Substitutions in a nanobody designed against UPF0225 protein NCTC13184_06158

Target, from Actinomycetes: MADTFPERPDDTDRCPCGSGDEFGQCCGPRLDGTRPAPTAEALMRSRYTAFAVGDRDYLLRTWHPRTRPRRLVLDPAQRWISLQVFGTEAGGLFDDTGVVEFRATYRYDGRRGVLSECSRFARVDGRWVYVDGDIES

Starting nanobody (VHH): EVQLVESGGGVVQPGRSLRLSCAASGFTISSALLSWVRQAPGKGLEWIGDITDDGDTDYNPSLKSLVTISRDDSTNTLYLQMNSLRAEDTAIYYCAKTGLGFNGGFDLWGKGTLVTVSS

The site includes a target loop running through R70, R71, L72, V73 and D75, a hydrophobic cluster of Y48, F51, W80, F102 and L115, and strand residues such as Q78, Y108, G133 and I135. Numbering is sequential along each chain rather than by an antibody scheme, and all substitutions are in the binder. Nothing is measured in a lab: structures and outcomes alike are computed. Each variant is compared with the parent sequence, the best design so far.

1. With D53N in CDR2, the binder is expected to bind more tightly. D53 rests against target V73, whereas N53 only grazes it, and binder D58 loses its salt bridge to target R70. These contacts do not explain the gain, though removing a negative charge beside a hydrophobic side chain may help. D53N is carried forward.

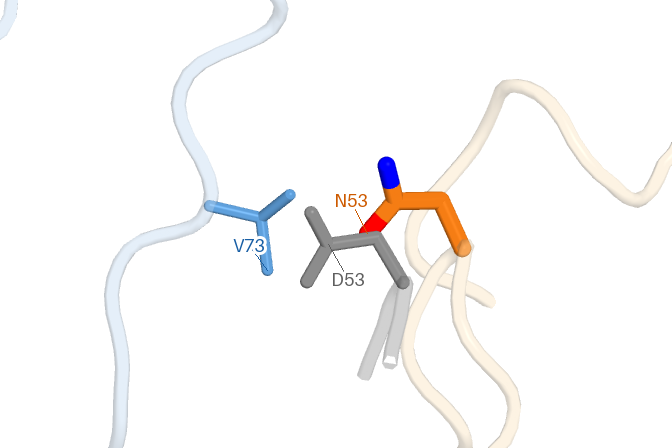
D53N beside target V73, with the old side chain gray, the new one orange and target residues blue. The close-ups each come from a single predicted structure, whose polar contacts are dashed; the description keeps to bonds found in a majority of the models.

2. With L100F in CDR3, predicted binding is about the same. L100 lies against target Q78 and makes a backbone hydrogen bond to it. F100 keeps the packing without the bond, so the larger side chain seems to offer no net benefit here. The parent sequence stands.

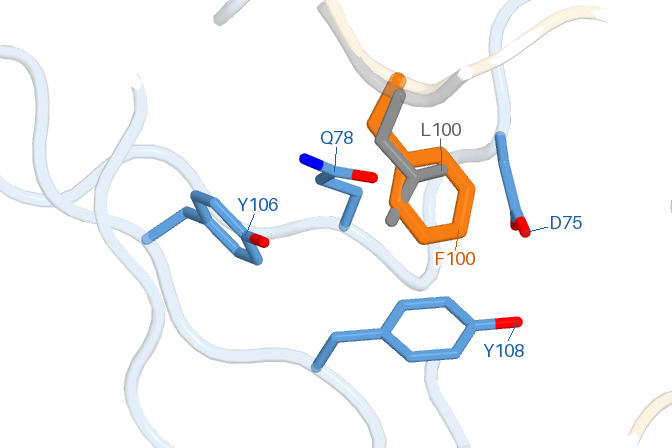
L100F with target D75, Q78, Y106 and Y108.

3. F102H in CDR3 is estimated to diminish binding greatly. Binder F102 nestles among target Y48, F51, W80, F102 and L115, and the histidine variant cannot be placed reliably on the target. A smaller, more polar ring probably suits this hydrophobic cluster poorly. Phenylalanine stays.

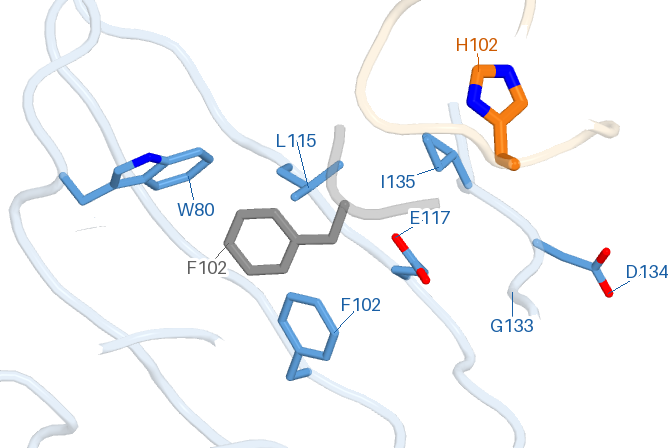
F102H overlaid on the parent pose, with target W80, F102, L115, E117 and I135.

4. Predicted binding improves after T98Q in CDR3. T98 has no consistent contact, while Q98 hydrogen bonds to the backbone of target R71 and V73 and lies against L72. The longer side chain apparently brings an amide within reach of the loop's main chain. T98Q joins the parent sequence.

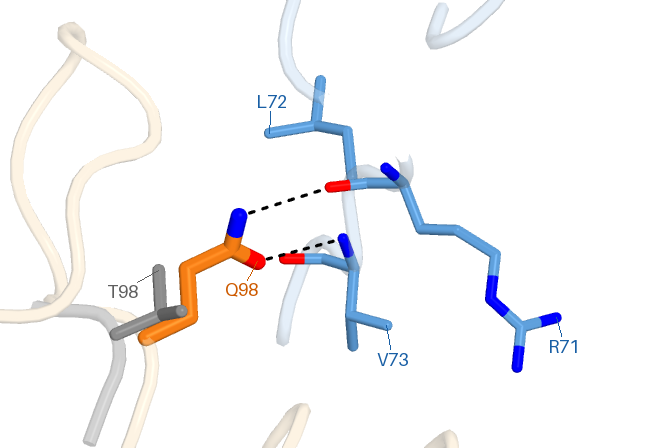
T98Q with target R71, L72 and V73.

5. With Q98D and L100P together in CDR3, the binder is expected to bind far less tightly. In the parent sequence, Q98 bonds to the target loop's backbone and L100 to target Q78; the variant has no dependable bound structure. Aspartate is shorter and its side chain cannot donate a hydrogen bond, while proline constrains the backbone, so either could be responsible. Neither is kept.

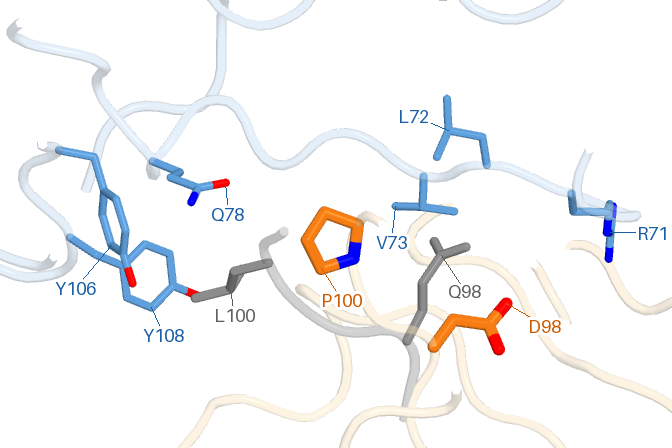
Q98D and L100P overlaid on the parent pose, with target R71, L72, V73 and Q78.

6. With N103S in CDR3, the modelled binder plausibly binds worse. N103 hydrogen bonds to the backbone of target G133 and sits against Y130 and I135. S103 merely brushes target W63, E117 and Y130, suggesting that serine is too short to supply the same bond and packing. N103 stays.

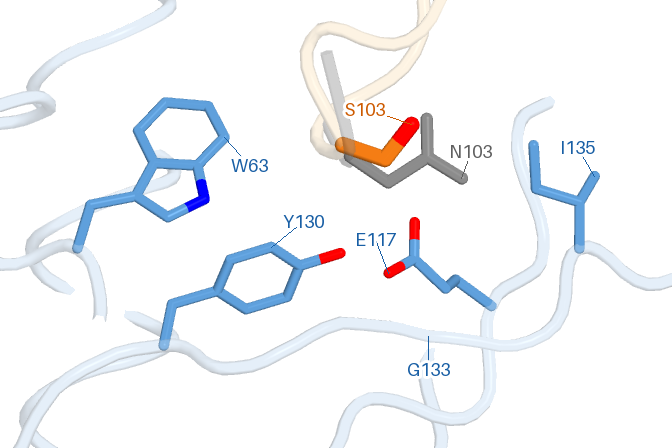
N103S with target W63, E117, Y130, G133 and I135.

7. L33V in CDR1 is estimated to weaken binding sharply. L33 contacts target R71 and V73, but V33 reaches only V73. Binder Q98 also loses its bond to R71 and its packing with L72, and binder N53 loses the V73 contact it has in the parent sequence. New contacts, from binder S31 to target Y108 and from binder D50 and D58 to R71, apparently do not compensate. Leucine may help seat the whole loop, and it is retained.

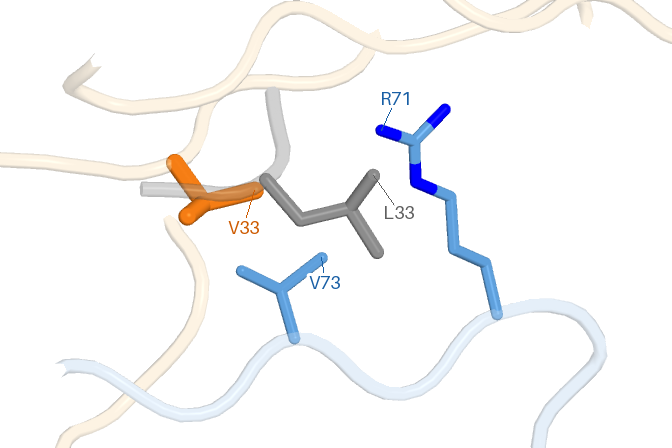
L33V with target R71 and V73.

8. After S31N in CDR1 and L100F in CDR3, computed binding improves. S31 only skims target V73, D75 and Y108, whereas N31 packs against D75 and hydrogen bonds to it. F100 preserves both interactions with target Q78 and adds packing with Y108. Elsewhere, binder F27 meets Y108 and binder D50 gains a salt bridge to target R70. L100F alone is neutral in variant 2, but on a different parent, so the credit cannot be assigned. Both are carried forward.

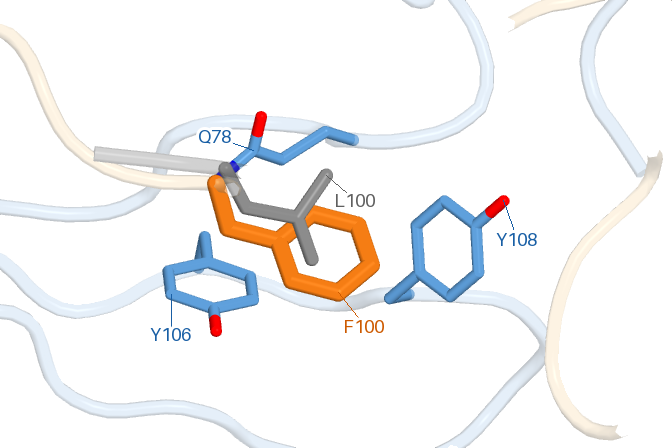
L100F with target Q78, Y106 and Y108.

9. With G105K in CDR3, tighter binding is expected. G105 makes no persistent contact, and K105 only just reaches target G133, which is too little to explain the gain. G105K enters the parent sequence.

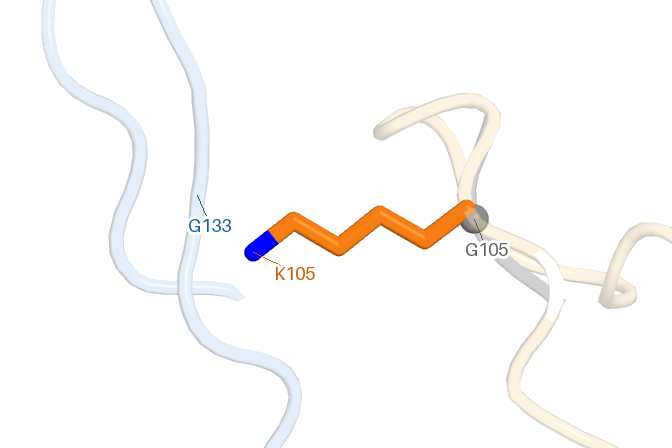
G105K with target G133.

10. With N31R in CDR1, the modelled binder plausibly binds about as well. The hydrogen bond to target D75 becomes a salt bridge, and packing extends from D75 to A77. The carboxylate seems to accept a neutral donor or a positive partner about equally. N31 stays.

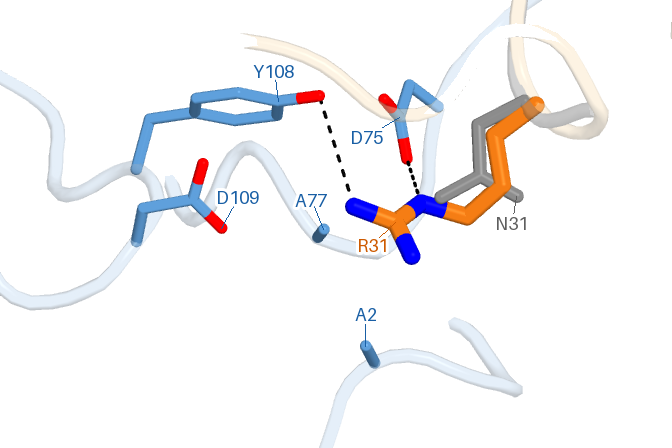
N31R with target D75, A77, Y108 and D109.

11. F27N in CDR1 is estimated to reduce binding greatly. F27 leans on target Y108, which N27 hardly reaches, and binder T52 loses its packing with target R71. A small polar amide is probably a poor replacement for a hydrophobic surface against the tyrosine ring. The substitution is dropped.

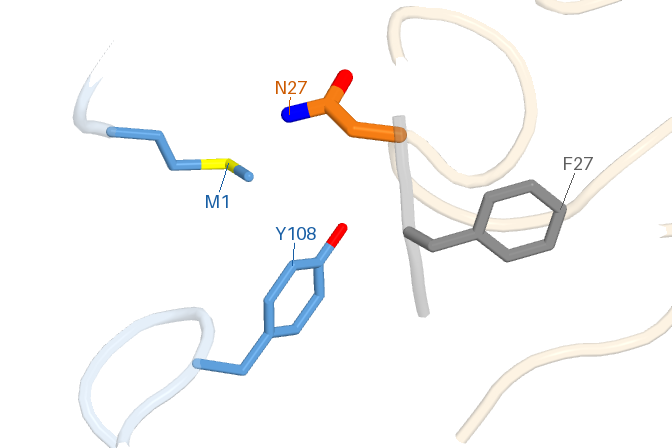
F27N with target M1 and Y108.

12. Predicted binding falls after Q98K in CDR3. The hydrogen bonds to the backbone of target R71 and V73 disappear along with the L72 packing, leaving a glancing contact with V73, although binder F100 gains packing with target Y106. Lysine has length but lacks the amide's paired donor and acceptor, which may be what this backbone needs. Q98 stays.

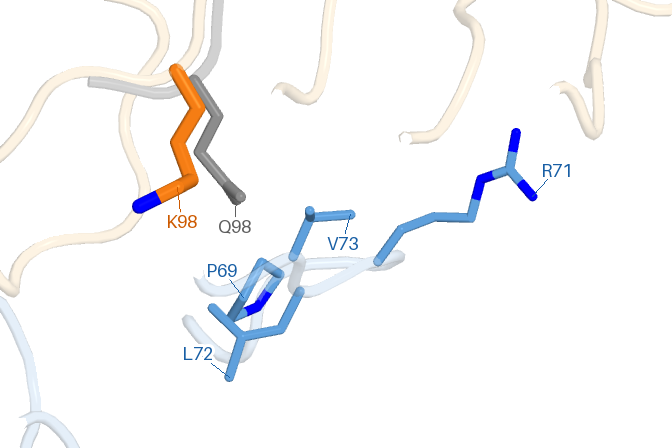
Q98K with target P69, R71, L72 and V73.

13. With T52D in CDR2 and N103D in CDR3, the binder is expected to bind about as tightly. T52 touches target R71 and V73; D52 gives up V73 but adds a salt bridge to R71. D103 keeps target I135 but loses Y130 and the bond to the G133 backbone. A gain may offset a loss, though neither substitution is tested alone. The parent sequence is unchanged.

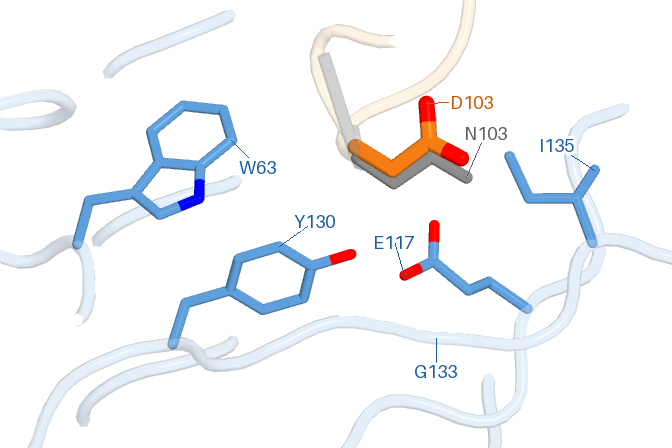
N103D with target W63, E117, Y130, G133 and I135.

14. With A32S in CDR1, modelled binding is much the same. A32 is in faint contact with target V73, and S32 with V73 and D75, so the added hydroxyl appears to find no firm partner. Binder T28 gains a backbone hydrogen bond to target Y108 without evident benefit. A32 stays.

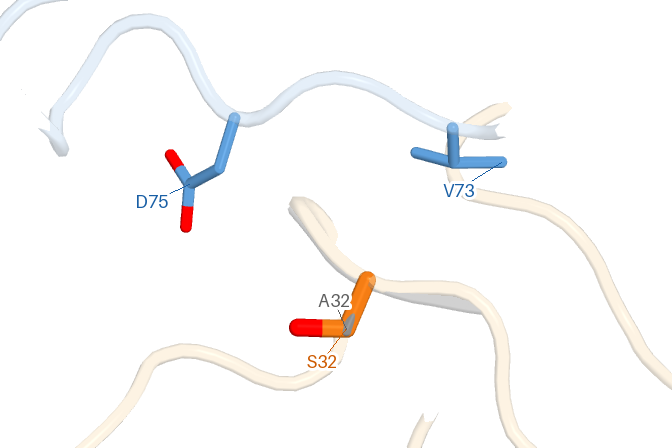
A32S with target V73 and D75.

15. F27V and T28I, both in CDR1, are estimated to leave binding essentially unchanged. V27 loses most of the phenylalanine's contact with target Y108. Position 28, previously marginal, now packs against Y108 and makes a backbone hydrogen bond to it. Isoleucine may take over its neighbor's hydrophobic role, which would fit the contrast with F27N. The pair is not kept.

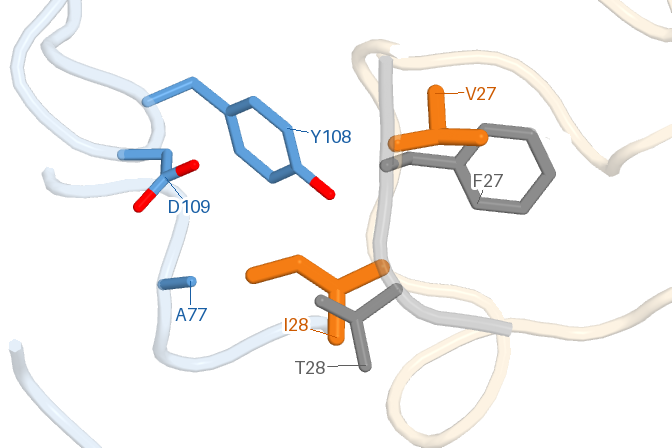
F27V and T28I with target A77, Y108 and D109.

16. Computed binding declines after N53Y in CDR2. Both side chains rest on target V73, so the contacts offer no explanation; the bulky ring may simply be harder to accommodate. N53 stays.

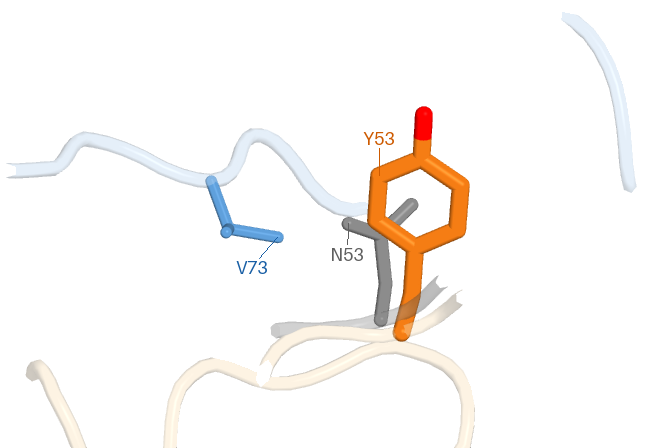
N53Y with target V73.

17. With L33W in CDR1 and G101L in CDR3, far weaker binding is expected. In the parent sequence, L33 fits against target R71 and V73, while G101 lies just within reach of target F51, L115 and I135. No trustworthy pose emerges for the variant. Either larger side chain could crowd the interface, and losing glycine could alter the shape of CDR3. Neither is kept.

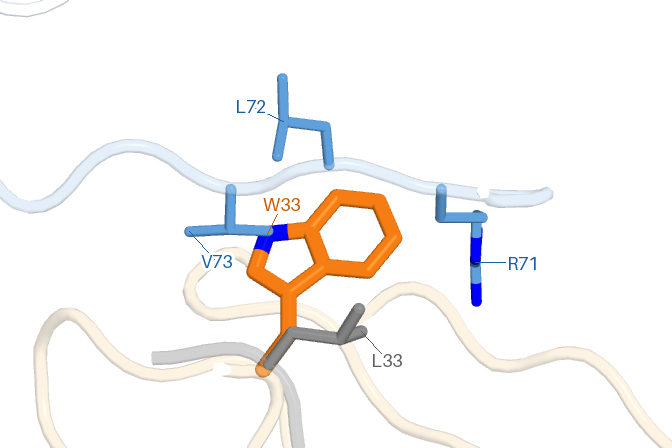
L33W overlaid on the parent pose, with target R71, L72 and V73.

The best design overall is variant 9, which carries S31N, D53N, T98Q, L100F and G105K. It is predicted to bind far better than the starting nanobody, and its interface is modelled with confidence.

Final sequence: EVQLVESGGGVVQPGRSLRLSCAASGFTISNALLSWVRQAPGKGLEWIGDITNDGDTDYNPSLKSLVTISRDDSTNTLYLQMNSLRAEDTAIYYCAKQGFGFNGKFDLWGKGTLVTVSS

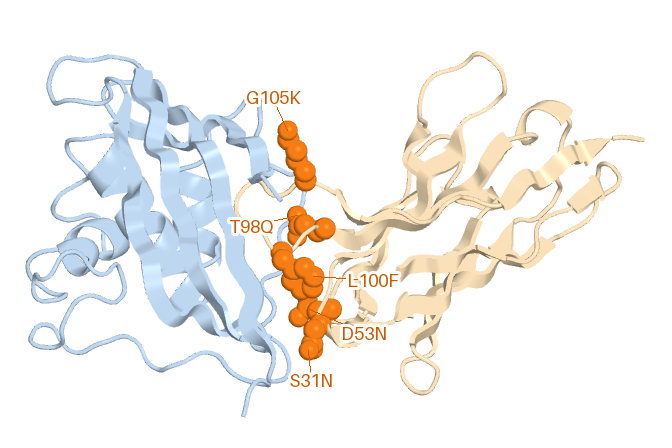
The final complex, with the target pale blue, the binder pale orange and side chains that differ from the start as orange spheres.

Against this target, the predictions favor phenylalanine at binder position 102, set into the hydrophobic cluster around target W80. They also favor amides that reach the target's backbone: Q98 for R71 and V73, and N103 for G133. Along the target loop, binder L33 supplies a medium-sized hydrophobic side chain against R71 and V73, while binder D50, D56 and D58 form salt bridges with the R70 and R71 pair, although those aspartates are never varied.

Target D75 accepts asparagine or arginine at binder position 31. Target Y108 appears to want hydrophobic cover, provided by binder F27 and F100, or possibly by I28. Binder N53 and K105 are favored for reasons the contacts leave unclear.

The predictions argue against histidine at binder position 102, asparagine at 27, valine at 33, serine at 103, lysine at 98 and tyrosine at 53, as well as the pairs Q98D with L100P and L33W with G101L.